# Designing a minibinder against an ARMC9 CTLH-like domain-containing protein

The target is an ARMC9 CTLH-like domain-containing protein from Strongyloidea, or possibly one domain of it.

Target sequence: MDSPHLFALYKVDKFVADSLSAVDNLDIDTLKSLWDLWKSKVFNSLSGENSRLTIVYETDMYRLYLVKCMENKRMDKCNQFFLKCAAQTQNNPAWTEWFAFPYHPKPEACQAFRKYYSHEWREIFVISLHNFVRVAVQSSPRSHLVQMVELLSEEGESMNSLDRSLGANFAMMNPFEDELMDDFAVIAQ

Starting binder, 94 residues: GGPGRRRVMAVLASLAQEALFLLGPVMRRQARPEGPEARRRRIERIAGLMADAARKDLDELFDRFDPDDPDRARLIEEGAAQVAEQVRELLRAL

Computed backbone of the complex, before any changes:
Amino acid sequence: MDSPHLFALYKVDKFVADSLSAVDNLDIDTLKSLWDLWKSKVFNSLSGENSRLTIVYETDMYRLYLVKCMENKRMDKCNQFFLKCAAQTQNNPAWTEWFAFPYHPKPEACQAFRKYYSHEWREIFVISLHNFVRVAVQSSPRSHLVQMVELLSEEGESMNSLDRSLGANFAMMNPFEDELMDDFAVIAQ
Amino acid sequence: GGPGRRRVMAVLASLAQEALFLLGPVMRRQARPEGPEARRRRIERIAGLMADAARKDLDELFDRFDPDDPDRARLIEEGAAQVAEQVRELLRAL
């Protein structure tokens, strides 16, 4: 089993789930913190079309947040969004129509807003977002911390392979190796 | 300053959490008979290696998000020490 593949999938699943949970809970602080963290960690290392797609997906996530706010009659949460996310929305043509969104009498019929009310669009959005984040994680440089874990994993696999190939004869050498490593740890103290 | 420093430390915490999540299963799969002193030395070796990796990640994060922080060197050492202690706690529980 490919453990790095399974962990990468788990990490992507968790990000998408936590984003949607923050939207469902009308919790802009959690949603913004999560996206700001992932932009710093993963998305800002992307280039070209993938960098533009980050902007598109974040925009659609925040628009869905606003729609969910008004579905629950929480104009106060919409106002909080525009205050906290001013850096993304001020002087941005993608957001011009959205400042008036909380006051719109029938937003589900308005061309600018209606797709976010569609169950089909929401399902496709989640699937599409998941695929984008998976590609972004696979494309981003691994941290030095993760690289060290991979080196430790390879070291152990190398030791297990050596033990297997040397069998019982190597059993006498293993105690001596452990003893030598123990001595190095004492010196380092 | 303040906001940049907080971003550096938040990203490090997330990277450390990921690394610790990966490290536990790796070390459990590599369990072997060893004495208590050998185990303690192995734990300290791994914690030291992870602290070194944390220093490299922090150096890059400060370059990107807070390059002129006057406390940079101290914060890198504090962050690395925190990662080392988290590794020790994880490995002692195995």

The site is mostly helical and joins three stretches of the target: Phe7 and Lys11; Leu37, Ser40 and Lys41; and a run from Ser143 to Gly156 rich in hydrophobic side chains. Binder helix 1 touches all three, while helix 2 lies mainly against the last.

Every structure and effect here is predicted, and nothing comes from a binding measurement. Each variant is compared with the template, meaning the best design so far.

## Variant 1: p.Asp57Lys

The predicted verdict on p.Asp57Lys is strongly detrimental. In helix 2, binder Asp57 rests against target Ser143 and His144 and hydrogen-bonds to the backbone of His144 and Leu145. With lysine, no reliable binding arrangement emerges. Aspartate can accept hydrogen bonds from the exposed amides at the start of a helix, and lysine's inability to do so is a likely cause.

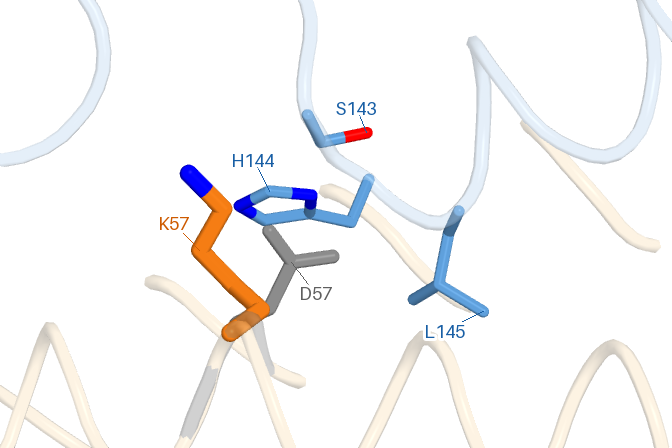
The p.Asp57Lys variant laid onto the template's pose, with the old side chain gray, the new one orange, and target Ser143, His144 and Leu145 blue. The close-ups each come from a single predicted structure, whose polar contacts are dashed; a bond that most other predictions lack is treated as absent in the text.

## Variant 2: p.Leu12Phe

The way I read the prediction, p.Leu12Phe is a gain for binding. Binder position 12, in helix 1, only grazes target Leu145 with either side chain, so the contacts do not explain the improvement. This variant becomes the template.

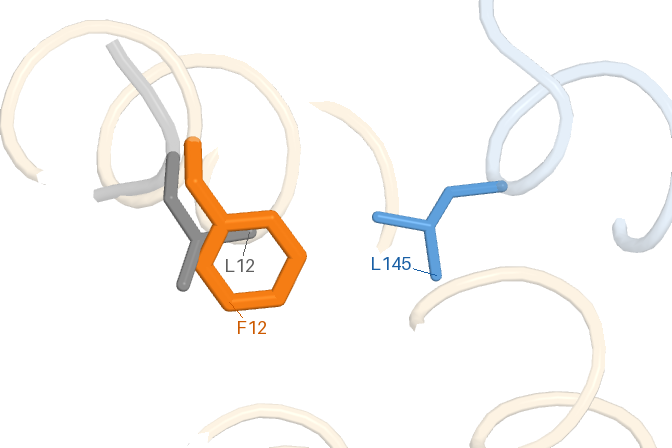
The p.Leu12Phe swap beside target Leu145.

## Variant 3: p.Asp57Pro

The p.Asp57Pro variant is predicted to bind the target far worse. It cannot be placed with confidence. Proline has no group to take over binder Asp57's hydrogen bonds to target His144 and Leu145, and it may also distort helix 2.

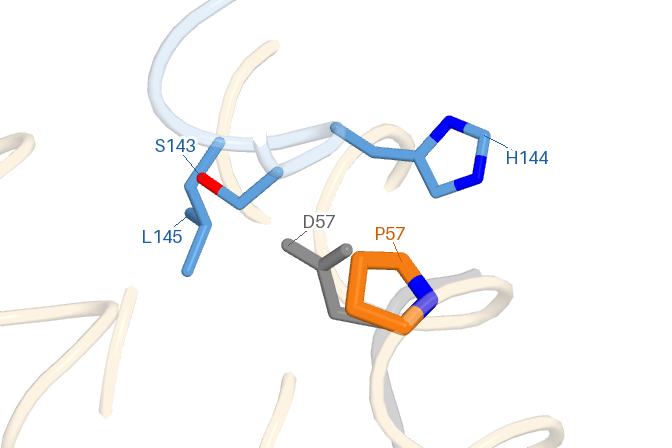
The p.Asp57Pro variant laid onto the template's pose, near target Ser143, His144 and Leu145.

## Variant 4: p.Val11Met and p.Arg64Gly

For p.Val11Met with p.Arg64Gly, the computed verdict is detrimental. Binder Val11 in helix 1 nestles among target Leu37, Ser40 and Lys41, whereas methionine keeps only Leu37. In helix 2, glycine gives up Arg64's hydrogen bond to the target Ser40 backbone. The binder shifts, and its Arg7, Ser14 and Glu18 lose packing too. Either swap could be responsible, and neither is kept.

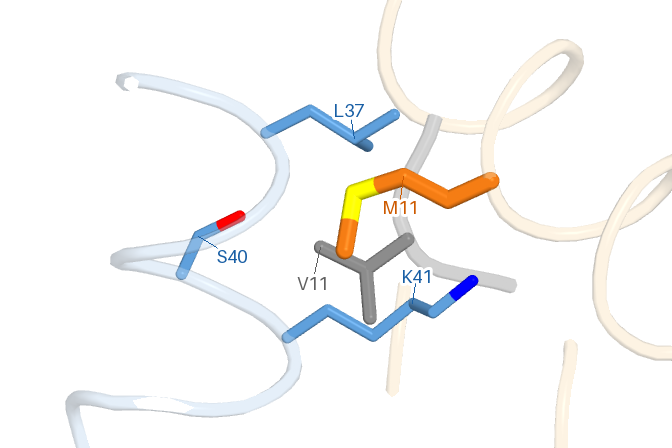
The p.Val11Met swap with target Leu37, Ser40 and Lys41.

## Variant 5: p.Pro25Ala and p.Leu49Gln

As I see it, p.Pro25Ala with p.Leu49Gln is a predicted gain for binding. Binder Pro25 has no lasting target contact, while alanine brushes target Phe176. In helix 2, Gln49 lies against target Met148, as leucine does in the template. Removing a proline may steady helix 1, but neither swap is tested alone. Both carry forward, although binder Phe21 loses contact with target Tyr10 and binder Gln30 loses its hydrogen bond to target Leu152.

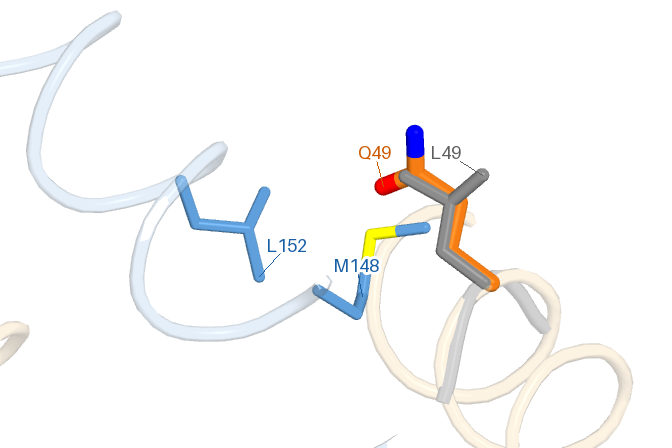
The p.Leu49Gln swap near target Met148 and Leu152, with the old binder laid onto the new pose.

## Variant 6: p.Arg7Asp

The p.Arg7Asp variant is expected to bind about as well as the template. Binder Arg7 in helix 1 leans on target Ser40, which the shorter aspartate hardly reaches. Even a charge reversal is tolerated, suggesting that this contact contributes little. The template keeps arginine.

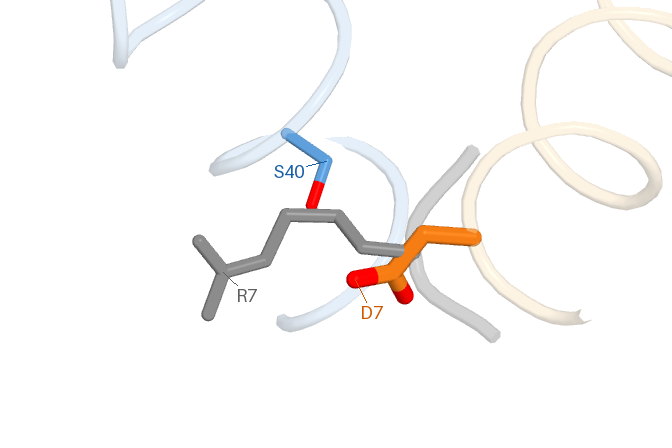
The p.Arg7Asp swap beside target Ser40.

## Variant 7: p.Leu15Met and p.Ala16Gly

The modelled verdict on p.Leu15Met with p.Ala16Gly is detrimental. In helix 1, binder Leu15 spans target Lys41 and Ser143, but methionine retains only Ser143. Position 16 skims target Leu145 before and after. The cost could come from the lost packing, from glycine's tendency to loosen a helix, or from both.

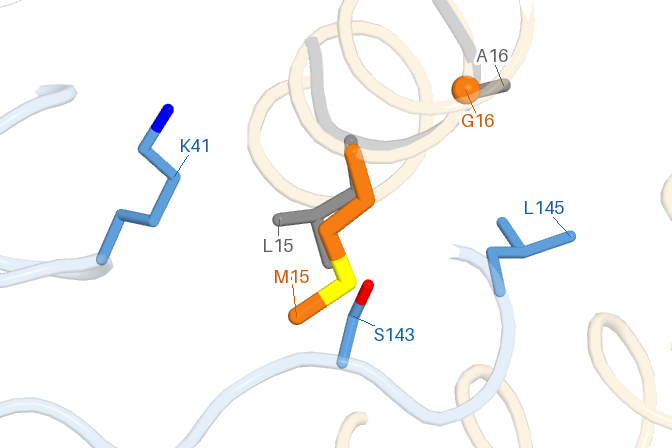
The p.Leu15Met and p.Ala16Gly swaps with target Lys41, Ser143 and Leu145.

## Variant 8: p.Ser14Asp

I read p.Ser14Asp as a predicted loss for binding. Binder Ser14 in helix 1 touches target Leu37 and hydrogen-bonds to Lys41. Aspartate forms salt bridges with target Lys11 and Lys41, but leaves Leu37 as the pose shifts. New salt bridges need not help: a charge must shed water to enter an interface, and a small neutral group may suit this spot better.

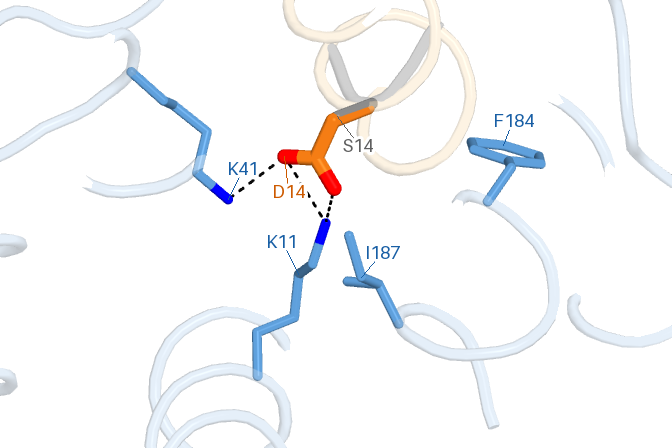
The p.Ser14Asp swap near target Lys11 and Lys41, with the old binder laid onto the new pose.

## Variant 9: p.Phe21Ala and p.Leu22Ala

The variant with p.Phe21Ala and p.Leu22Ala is predicted to bind far worse. In helix 1, binder Phe21 contacts target Phe7, Phe176, Met181 and Phe184, and binder Leu22 contacts Phe7 and Val146. Ala21 finds no stable partner, and Ala22 only grazes target Val149 and Phe176. The binder moves, losing packing at its positions 7, 11 and 14. Removing so much side-chain surface probably explains the result, though the two swaps cannot be separated here.

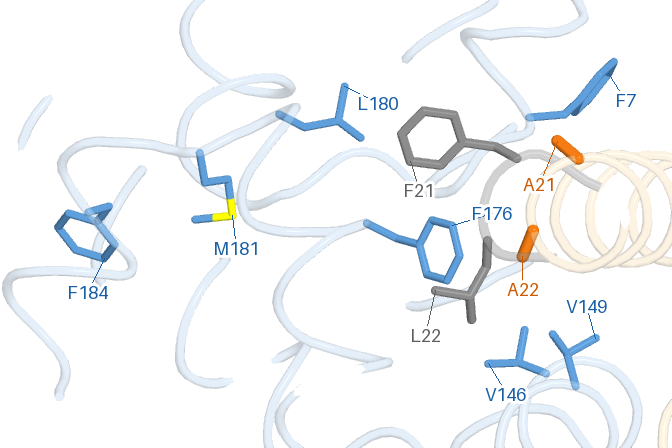
The p.Phe21Ala and p.Leu22Ala swaps among target Phe7, Val146, Val149, Phe176, Met181 and Phe184.

## Variant 10: p.Val11Phe and p.Leu22Tyr

For p.Val11Phe with p.Leu22Tyr, the predicted verdict is strongly detrimental. Binder Phe11 keeps target Lys41 but loses Leu37 and Ser40. Binder Tyr22 keeps target Val146 and trades Phe7 for Val149 and Glu150. The pose changes, and binder Arg7, Ser14 and Leu15 lose contacts. One or both rings may be too bulky for helix 1 to stay seated.

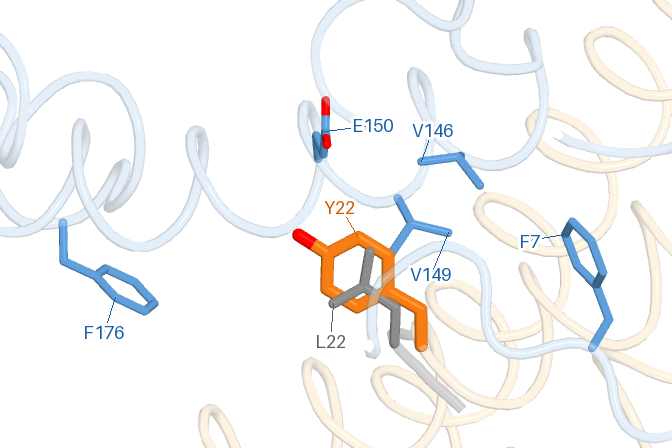
The p.Leu22Tyr swap with target Phe7, Val146, Val149 and Glu150.

## Variant 11: p.Gln30Met and p.Arg64His

The way I see it, p.Gln30Met with p.Arg64His is a large predicted loss. Binder Gln30 in helix 1 hydrogen-bonds to the target Ser153 backbone and sits against Gly156, while methionine keeps only the packing. Binder Arg64 by now merely brushes target Ser40 and Asn44, and histidine makes no lasting contact. The pose shifts. The missing hydrogen bond is a plausible cause, though the pairing leaves that open.

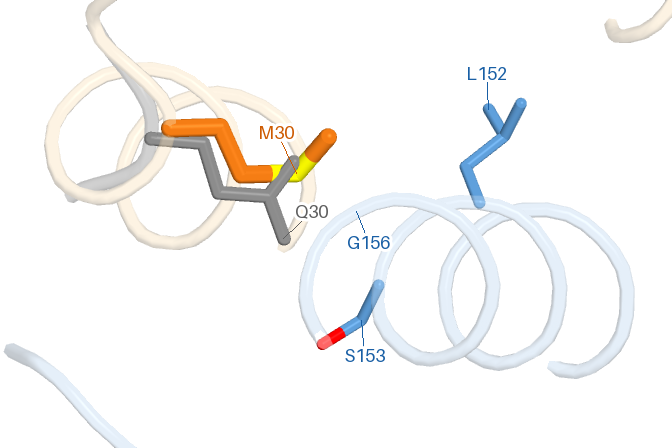
The p.Gln30Met swap near target Leu152, Ser153 and Gly156, with the old binder laid onto the new pose.

## Variant 12: p.Ala19Arg

The p.Ala19Arg variant is expected to bind far worse. Binder Ala19 in helix 1 presses its methyl group against target Leu145, and with arginine there is no trustworthy model of the complex. This hydrophobic spot probably cannot house a long, charged side chain.

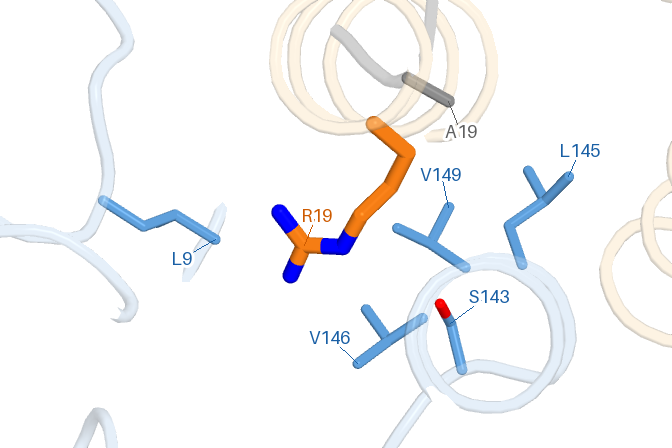
The p.Ala19Arg swap with target Leu9, Ser143, Leu145, Val146 and Val149.

## Variant 13: p.Arg7Ser and p.Ser14Asp

The computed verdict on p.Arg7Ser with p.Ser14Asp is detrimental. Serine at binder position 7 reduces the packing against target Ser40 to a light touch. Binder Asp14 keeps target Leu37 this time and replaces the hydrogen bond to Lys41 with a salt bridge. Since p.Ser14Asp also loses alone, it is the likelier cause, and separation from Leu37 seems not to be its whole problem.

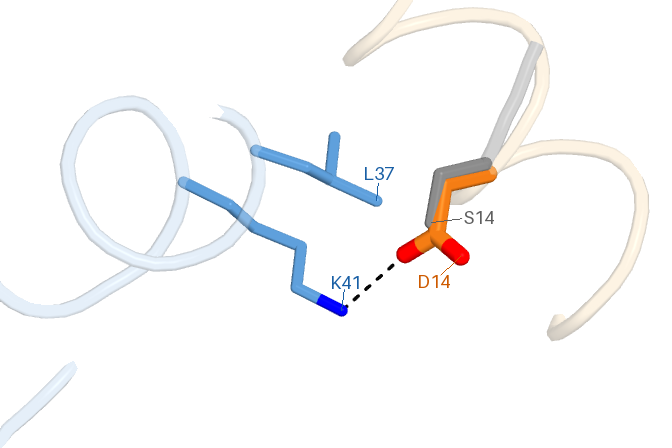
The p.Ser14Asp swap with target Leu37 and Lys41.

## Variant 14: p.Glu18Asp and p.Phe21Glu

I read p.Glu18Asp with p.Phe21Glu as a predicted gain for binding. In helix 1, binder Asp18 preserves glutamate's contact with target Phe7 and its salt bridges to Lys11 and Lys41, though it no longer packs against Lys11. Binder Glu21 gives up target Phe176, Met181 and Phe184, keeps Phe7 and adds a salt bridge to Lys11. The pose shifts. Better charge pairing may outweigh the lost hydrophobic contacts, but the credit belongs to the pair, and both enter the template.

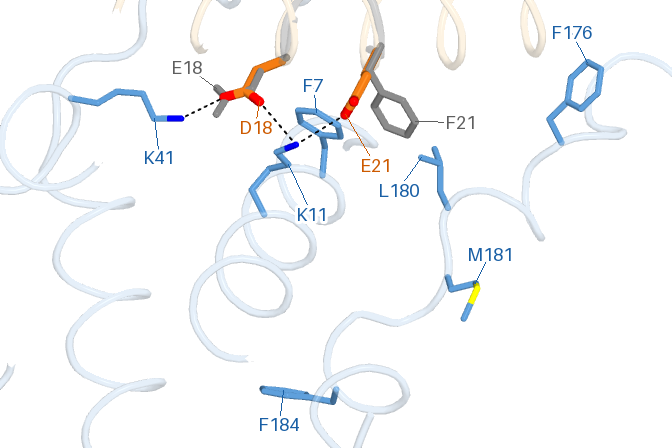
The p.Glu18Asp and p.Phe21Glu swaps with target Phe7, Lys11, Lys41, Phe176, Met181 and Phe184.

## Variant 15: p.Arg7His and p.Ala16Tyr

The variant with p.Arg7His and p.Ala16Tyr is modelled to bind worse. Binder His7 stays against target Ser40 and adds a hydrogen bond to it, while Tyr16 exchanges a faint contact with target Leu145 for packing against Leu180. As the binder moves, its Phe12 gains target Leu145, and its Val11 gains Leu37 but loses Ser40 and Lys41. The new contacts apparently do not repay the rearrangement.

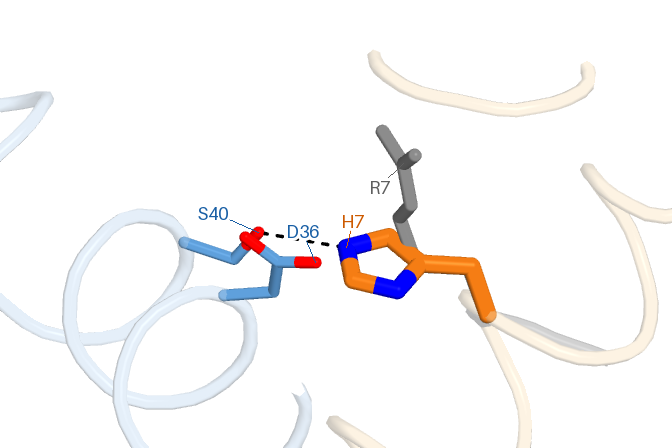
The p.Arg7His swap near target Asp36 and Ser40, with the old binder laid onto the new pose.

## Variant 16: p.Asp57Trp

The predicted verdict on p.Asp57Trp is strongly detrimental. Tryptophan lies against target Leu145 but loses aspartate's backbone hydrogen bonds and its packing with Ser143 and His144. The pose shifts, and binder Glu21 parts from target Phe7 and Lys11. Hydrophobic bulk seems a poor substitute for those hydrogen bonds.

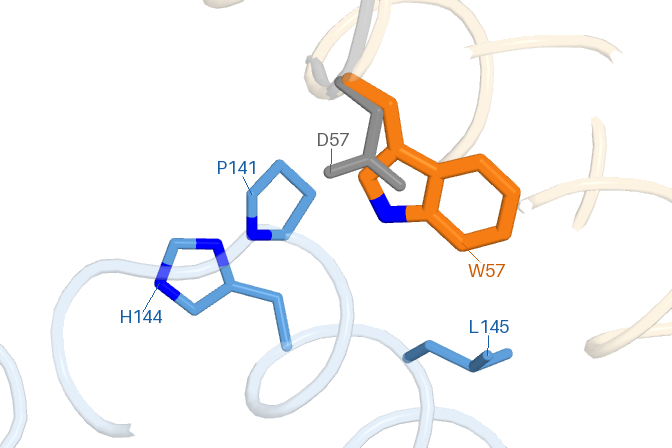
The p.Asp57Trp swap near target Pro141, His144 and Leu145, with the old binder laid onto the new pose.

## The final design

The best design is variant 14, which carries p.Leu12Phe, p.Glu18Asp, p.Phe21Glu, p.Pro25Ala and p.Leu49Gln. It is predicted to bind far better than the start, and its interface is modelled with confidence.

Final sequence: GGPGRRRVMAVFASLAQDALELLGAVMRRQARPEGPEARRRRIERIAGQMADAARKDLDELFDRFDPDDPDRARLIEEGAAQVAEQVRELLRAL

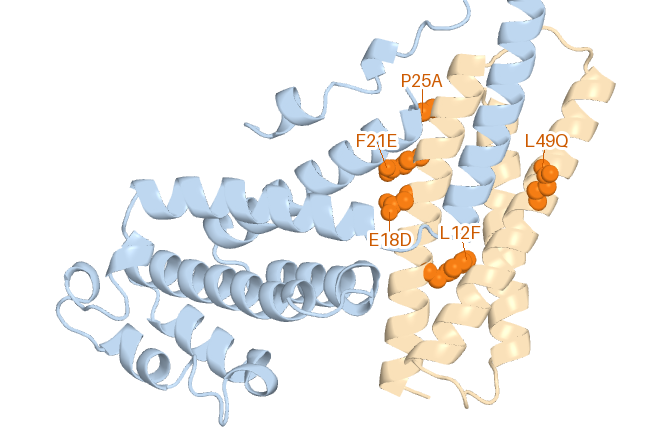
The whole final complex, with the target pale blue, the binder pale orange and the side chains that differ from the start as orange spheres.

## What this target wants from a binder

The predictions most clearly favor aspartate at binder position 57, hydrogen-bonded to the backbone of target His144 and Leu145. Lysine, proline and tryptophan each do far worse there. They also favor keeping the small Ala19 against target Leu145.

Around target Lys11 and Lys41, the placement of charge appears to matter. Binder Asp18 and Glu21 are favored as a pair, and position 21 needs no aromatic ring in that setting. At position 14, however, neutral serine beats aspartate.

Paired swaps give more tentative support to moderately sized aliphatic side chains: binder Val11 against target Ser40 and Lys41, Leu15 against Lys41 and Ser143, and Leu22 against Pro4, Phe7 and Val149. The same caution applies to binder Gln30 and its hydrogen bond to target Ser153. Binder Leu23, Ile46 and Met50 cover target Met148, Val149 and Leu152 but remain untested, while position 7 tolerates a charge reversal.

Gains can also come from the margins, as with binder Phe12 and the Ala25 and Gln49 pair. The predictions argue against replacing Asp57, putting arginine at 19 or aspartate at 14, trimming 21 and 22 together to alanine, or placing aromatic rings at both 11 and 22.